# Fitting an antibody Fv to a bacterial cytoplasmic protein

A site that mixes hydrocarbon with charge poses a chemical problem: a binder must cover the nonpolar surface while compensating any polar groups it takes out of water. On this bacterial cytoplasmic protein, strands bearing aliphatic and aromatic side chains lay beside loops rich in glycine, amides and acids. All structures and binding effects described here were computed, and none was measured.

Target sequence: MGIKELLPIGSVVLLEGGEKKLMIFGIKQTADDVEYDYIGVIYPEGNLGNDQGQFFFQHEDIKEVIFKGYEDDERENFIGRLADFYAKQG

Starting Fv: VH: QVQLQESGPGLVKPSETLSLTCTVSGGSIRGQFWSWVRQPPGKGLEWIGYIFGKSVTYYNPSLKSRLTISVDMSKSQFSLTLSSATAADTAVYYCARINWETDSFALDYWGQGTLVTVSS VL: DIVMTQSPLSLPVTPGEPASISCRSSQSLLSSGGYTFLAWYLQKPGQSPQLLIYLASNRDSGVPDRFSGSGSGTDFTLKISRVEAEDVGVYYCMQALRNPLTFGQGTRLEIK

A model of the two together, with the target as the first chain:
Amino acid sequence: MGIKELLPIGSVVLLEGGEKKLMIFGIKQTADDVEYDYIGVIYPEGNLGNDQGQFFFQHEDIKEVIFKGYEDDERENFIGRLADFYAKQG
Amino acid sequence: QVQLQESGPGLVKPSETLSLTCTVSGGSIRGQFWSWVRQPPGKGLEWIGYIFGKSVTYYNPSLKSRLTISVDMSKSQFSLTLSSATAADTAVYYCARINWETDSFALDYWGQGTLVTVSS
Amino acid sequence: DIVMTQSPLSLPVTPGEPASISCRSSQSLLSSGGYTFLAWYLQKPGQSPQLLIYLASNRDSGVPDRFSGSGSGTDFTLKISRVEAEDVGVYYCMQALRNPLTFGQGTRLEIK
């Protein structure tokens, strides 16, 4: 999946098998040497403040996009810079 | 109505791999928070690790170098392997669910446990 | 790792009397989100552990109201208002604030 196809932060999703919505608050996050497309928190509670309440997952884990987060020119410029960064790593 | 059942060999030889499977019924295995816990005979509980969804794991640092937790979605199972077994790994092994959807992160469902003895 | 310390480790109780079990954590279990990630479990003889209390003070479904949890920060208490024979077993506290999850060493409750 390309970098520019990632959901914007603030998106609200349901994961396959889950009944609780998550809100995405970060993209391209690394945990234990594995890179994940997203990190999220439960919706509507947000960051509970424990380690276990931050959820790393891949785009393929998403069953449904409930709400797509805010997009503007600033976001498009950022995702373009991020895509360039990943292209240079290859 | 989620039910958990551990299965696997009750006897493992030293230096070999300890392997257990937890079968999940009465609910979906996908996108859920699964954990292993063990209890040496007559001792307390030790958390082993968890898996969230398909591939997000965290392992107890005391076991991390020997430990793998995985999910087989088609069989509705998650599994534990612990390589290079020693007598210190003799314990009752429980699978359990972490309740992530109600804010608690408590272990709300447990299997019945299975004893694994590591002995020559 | 957050160390969970229980006291007493052995608790003989006369039936019908109250019991109190203490759990202390090496750091506060109060999160920035205002949750206290402390749970209590009972392991009856020959059985798997079962959840009693979550988030320090909430009884799990089906747990009798003679069980109550209290405390904040680093000091927590499980109370049984009137001990019954079926309450015998080992009680464990657990924290779910930081990885790895950790348990107390257990308190064995026995009828004397």

The prefixes H: and L: mark the binder's heavy and light chains, each numbered sequentially; unprefixed residues belong to the target.

In the starting model, H:F33, H:F52, H:W100 and H:F105 gathered around F55, while the light chain held the loop from L48 to Q52. Each step was compared with the parent, the best design up to that point.

## Step 1: L:L97→F

This CDR-L3 replacement was predicted to be neutral. Both residues lay against N50 and formed a main-chain hydrogen bond with D51. Such a bond does not involve the side chain, and the larger ring found no new partner. Leucine was retained.

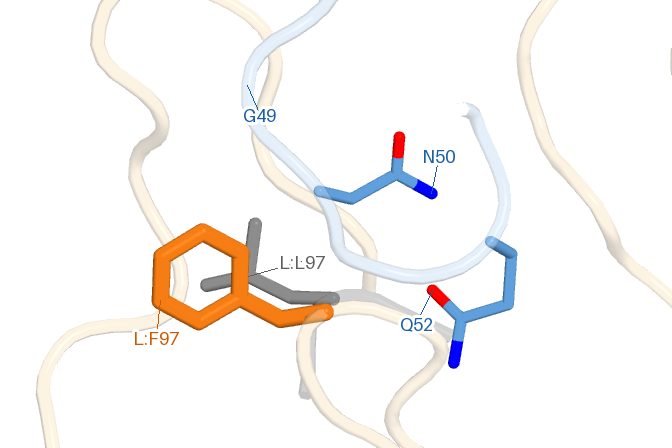
L:L97→F near G49, N50 and Q52, with the old side chain gray, the new one orange and target residues blue, as in all the close-ups. Here and below, any dashes link polar atoms that lie close in one sampled model; the text goes by what most predictions agree on, which may be fewer bonds.

## Step 2: H:Y58→F

Computed binding was essentially unchanged. The CDR-H2 tyrosine had no steady partner, whereas phenylalanine, lacking the hydroxyl, met D51 and Q52. Meanwhile L:R98 lost its packing with D51 and its hydrogen bond to the G49 backbone. Gain and loss may have cancelled, and the parent stood.

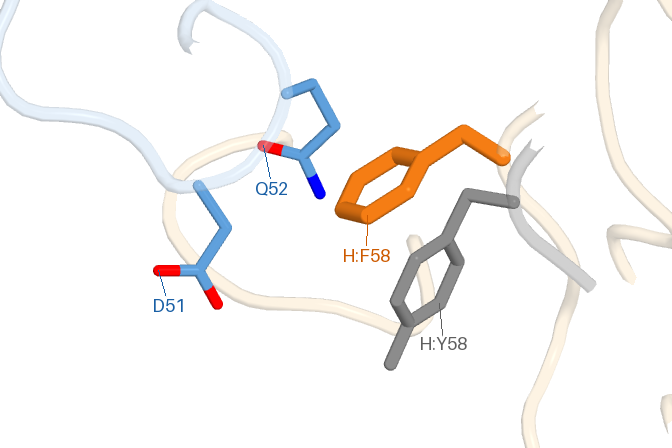
H:Y58→F beside D51 and Q52, with the old binder laid onto the new pose.

## Step 3: H:K54→F + H:F105→L + L:Y35→I + L:F37→M

The combination was predicted to be deleterious and was discarded. In CDR-H3, H:F105 had spanned L48, N50, Q52, G53 and F55; leucine reached only Q52. In CDR-L1, L:I35 merely grazed L48, and L:M37 kept N50 but lost L48. H:F54 exchanged a salt bridge with E60 for contacts with E16 and G17.

Removing the aromatic cover from L48 was a plausible cause, although no single replacement could be blamed.

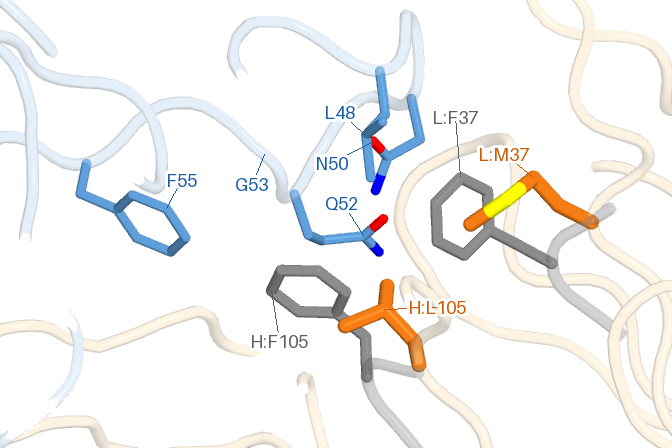
H:F105→L and L:F37→M with L48, N50, Q52, G53 and F55.

## Step 4: H:R30→T + H:S55→T + H:Y58→K + L:R98→Y

This set ranked about level with the parent and was not kept. H:T30 hydrogen-bonded to E19 where arginine had rested against E16. H:T55 bonded to D61, and H:K58 reached Q52 and the Q54 backbone. L:Y98, however, gave up the salt bridge to D51 and the bond to G49. The new polar contacts may simply have substituted for the old.

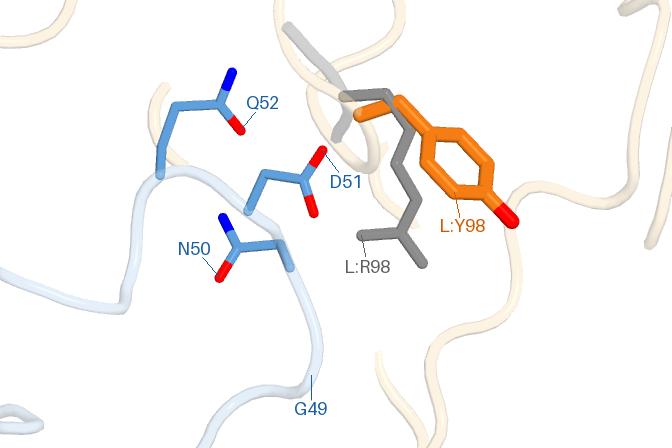
L:R98→Y beside G49, N50, D51 and Q52.

## Step 5: H:Y50→F + H:E101→R + L:S31→G + L:L101→Y

Computed binding went down, so the parent remained. Arginine might seem a better neighbor for acidic E19, but H:R101 found no stable contact, whereas glutamate had touched E19 and K20 and bonded to the E19 backbone. L:G31, with no hydroxyl, lost serine's bond to the L48 backbone. H:F50 preserved contact with Q52, and L:Y101 settled against it. The lost hydrogen bonds may have contributed, but their effects were not separated.

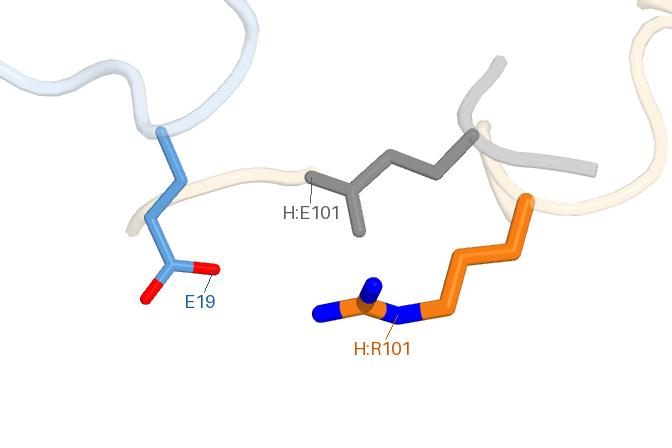
H:E101→R near E19, with the old binder laid onto the new pose.

## Step 6: H:G31→Y

The predicted effect was positive, and this design became the parent. In CDR-H1, glycine had formed a main-chain hydrogen bond with E16. Tyrosine instead lay against L15 and D61 and hydrogen-bonded to D61. A ring with a polar tip can serve both a hydrocarbon and a carboxylate, which may have outweighed the lost bond and small losses elsewhere, at G53 and N50.

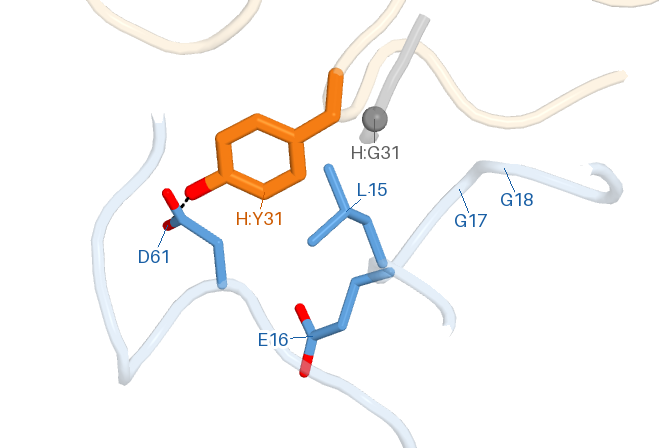
H:G31→Y with L15, E16, G17, G18 and D61.

## Step 7: H:K54→R

No appreciable change in binding was predicted. In this parent the CDR-H2 lysine had no steady partner, while arginine formed salt bridges with E60 and D61. Surface ion pairs often barely repay the cost of displacing water, a possible explanation here. Lysine stayed.

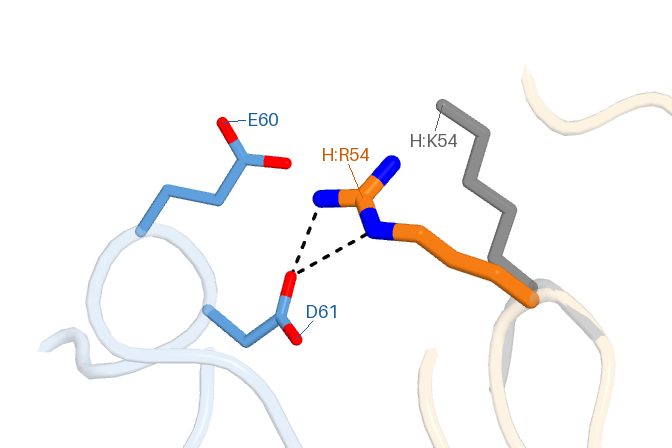
H:K54→R beside E60 and D61.

## Step 8: L:G33→A

The alanine variant ranked alongside the parent and was set aside. Its methyl group touched L48, but the main-chain hydrogen bond between this CDR-L1 position and L48 disappeared, apparently an even trade.

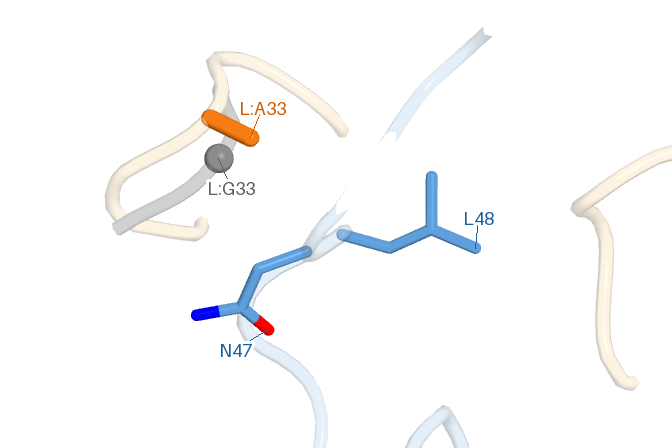
L:G33→A next to N47 and L48.

## Step 9: L:R98→Y

Tested alone, this replacement was computed to be neutral. Tyrosine remained against D51 without arginine's salt bridge or its bond to G49, and L:A96 gained a backbone hydrogen bond to Q52. As step 4 had suggested, the salt bridge seemed dispensable. Arginine nevertheless remained in the parent.

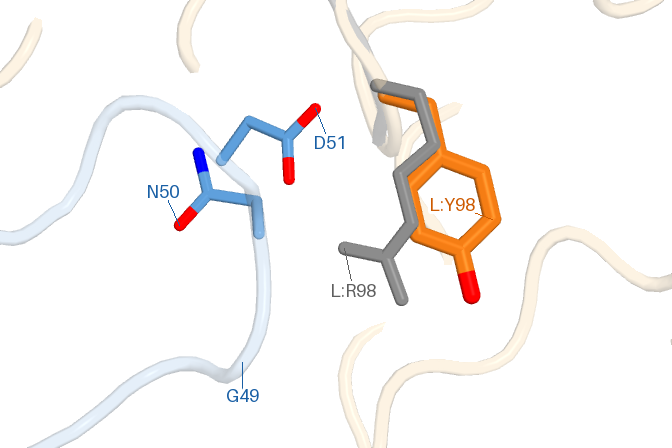
L:R98→Y with G49, N50 and D51.

## Step 10: L:Y35→W

Computed binding held steady, and tyrosine was kept. The larger indole maintained contact with L48 and extended to E45, but nearby L:G33 lost its main-chain bond to L48. Either aromatic residue appeared adequate here.

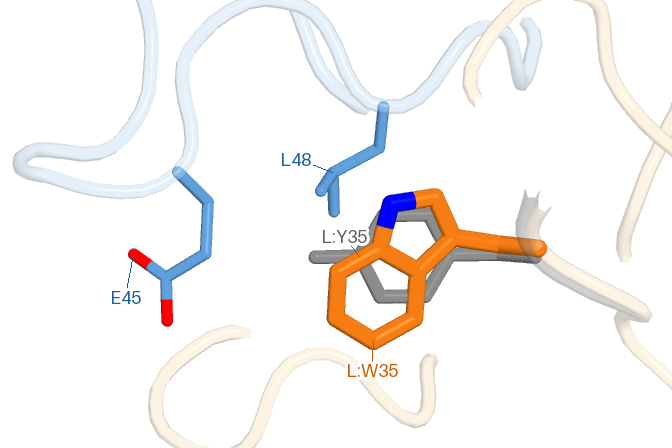
L:Y35→W beside E45 and L48.

## Step 11: H:T57→V

The predicted effect was negligible, leaving the parent in place. Valine resembles threonine with a methyl in place of the hydroxyl. Both only brushed D32, so this CDR-H2 position probably had little to gain or lose.

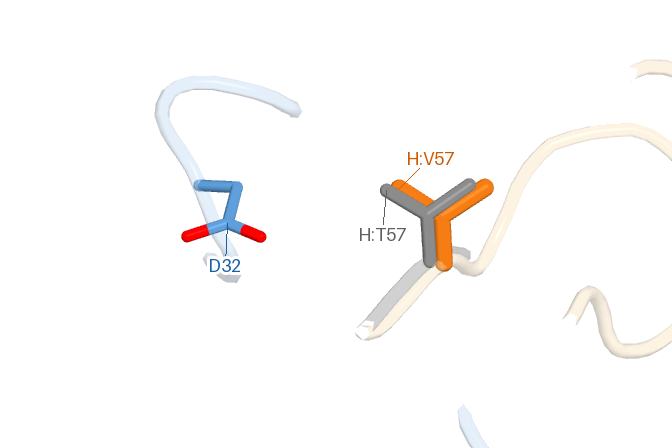
H:T57→V near D32.

## Step 12: H:V56→N + H:D103→L + L:N99→L + L:L101→K

Together these replacements were computed to be favorable, and all were carried forward. In CDR-H3, H:D103 had placed a negative charge near E45 while touching L48. Leucine removed that like-charge pairing, kept both contacts and added I42, a chemically better match for these hydrophobic neighbors.

In CDR-L3, L:L99 lost asparagine's hydrogen bond to Q52 but preserved the main-chain bond to D51. L:K101 supplied a new hydrogen bond to Q52, which leucine had scarcely reached. In CDR-H2, H:N56 stayed against F56 and formed a backbone hydrogen bond to Y36, where valine had only packed. H:I98 also gained contact with Q52. Relieved repulsion and closer packing could explain the gain, but the credit belonged to the group.

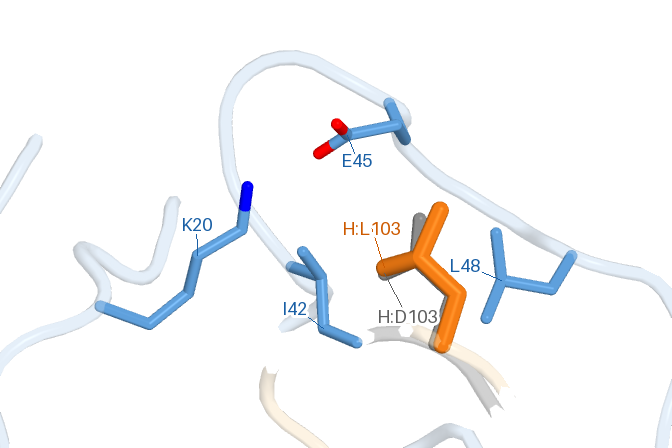
H:D103→L among K20, I42, E45 and L48.

## Step 13: L:S32→L

This CDR-L1 replacement was predicted to make little difference and was not adopted. Serine had lightly touched G49, and leucine found no lasting partner. The neighboring main-chain bond from L:G33 to L48 was lost, again without an evident penalty.

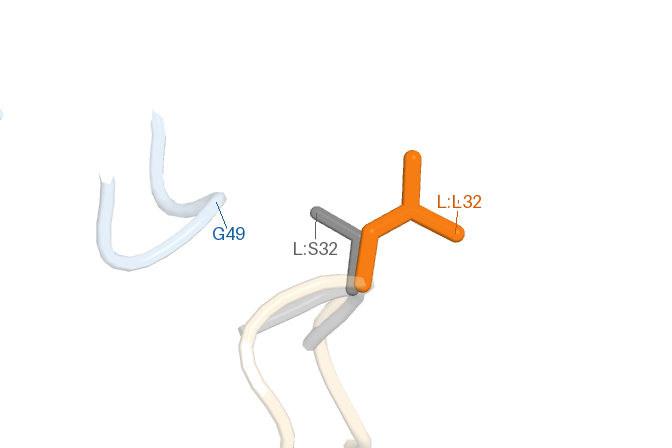
L:S32→L near G49.

## Step 14: H:Y31→G

The return to glycine ranked higher and gave the new parent. Tyrosine's contacts with L15, E16 and D61 were surrendered, and the main-chain hydrogen bond with E16 returned.

This reversed step 6, yet each direction had been predicted to help. The replacements of step 12 may have altered what suited this position, or the comparisons may have been imprecise; the contacts did not settle the matter.

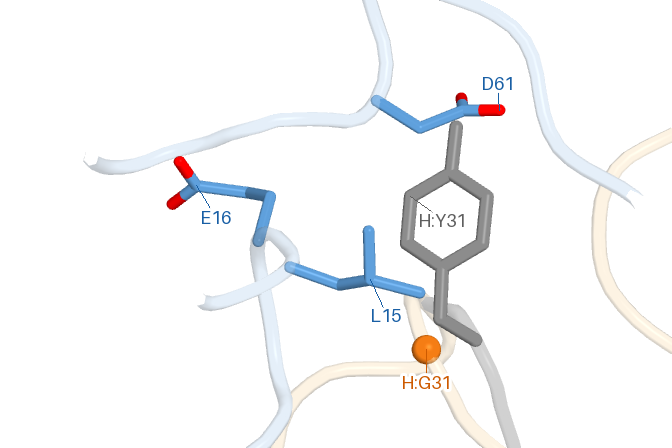
H:Y31→G with L15, E16 and D61.

## Step 15: H:E101→L

Computed binding neither rose nor fell appreciably, so glutamate stayed. Leucine removed the like charge near E19 and lay against E19 and K20, while H:L103 also reached K20. However, glutamate's hydrogen bonds to the backbone of E19 and K20 were lost. Unlike removal of the acid in step 12, this change sacrificed hydrogen bonds, which may have offset the benefit.

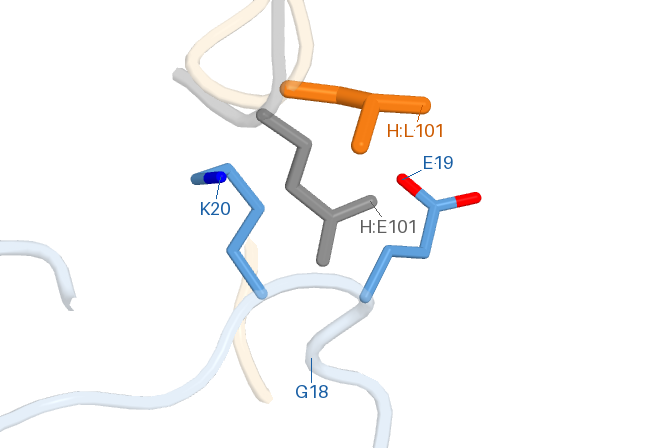
H:E101→L beside G18, E19 and K20.

## The resulting design

The best design came from step 14. It ranked far higher than the start in predicted binding, and its interface was modelled with confidence. Because position H:31 had reverted, it differed from the start only by H:V56→N + H:D103→L + L:N99→L + L:L101→K.

Final Fv: VH: QVQLQESGPGLVKPSETLSLTCTVSGGSIRGQFWSWVRQPPGKGLEWIGYIFGKSNTYYNPSLKSRLTISVDMSKSQFSLTLSSATAADTAVYYCARINWETLSFALDYWGQGTLVTVSS VL: DIVMTQSPLSLPVTPGEPASISCRSSQSLLSSGGYTFLAWYLQKPGQSPQLLIYLASNRDSGVPDRFSGSGSGTDFTLKISRVEAEDVGVYYCMQALRLPKTFGQGTRLEIK

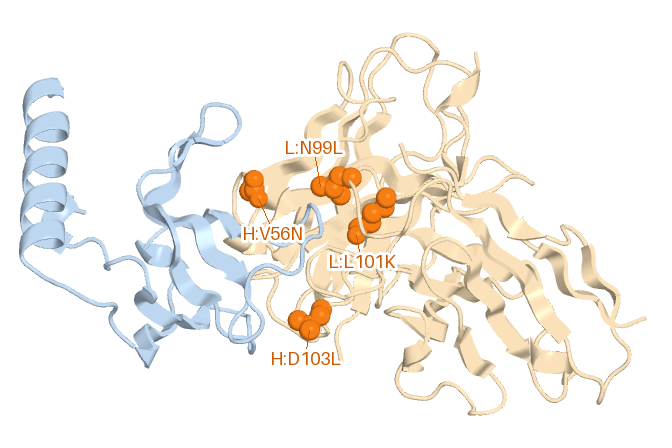
The final complex, with the target pale blue, the binder pale orange and the side chains that differ from the start as orange spheres.

## What this target wants from a binder

The predictions favored broad nonpolar cover over L15, L22, I42, L48 and F55. Aromatic residues at H:33, H:52, H:100 and H:105 surrounded F55, and those at L:35 and L:37 covered L48. Leucine at H:103 fitted between I42, E45 and L48, although it was tested only in company.

The polar loops were held largely through their backbone. Glycine at H:31 and glutamine at H:32 bonded to E16 and G17, serine at L:31 to L48, and the main chain of L:97 and L:99 to D51. The favored combination also offered a lysine donor to Q52 from L:101 and placed asparagine at H:56, against Y36 and F56.

The results argued against stripping the aromatic cover from L48, placing an acid beside E45, or losing the backbone anchors of H:E101 and L:S31 together, with the caution that each inference came from grouped replacements. Extra salt bridges at H:54 and extra bulk at L:32, L:35 or L:97 brought no predicted advantage.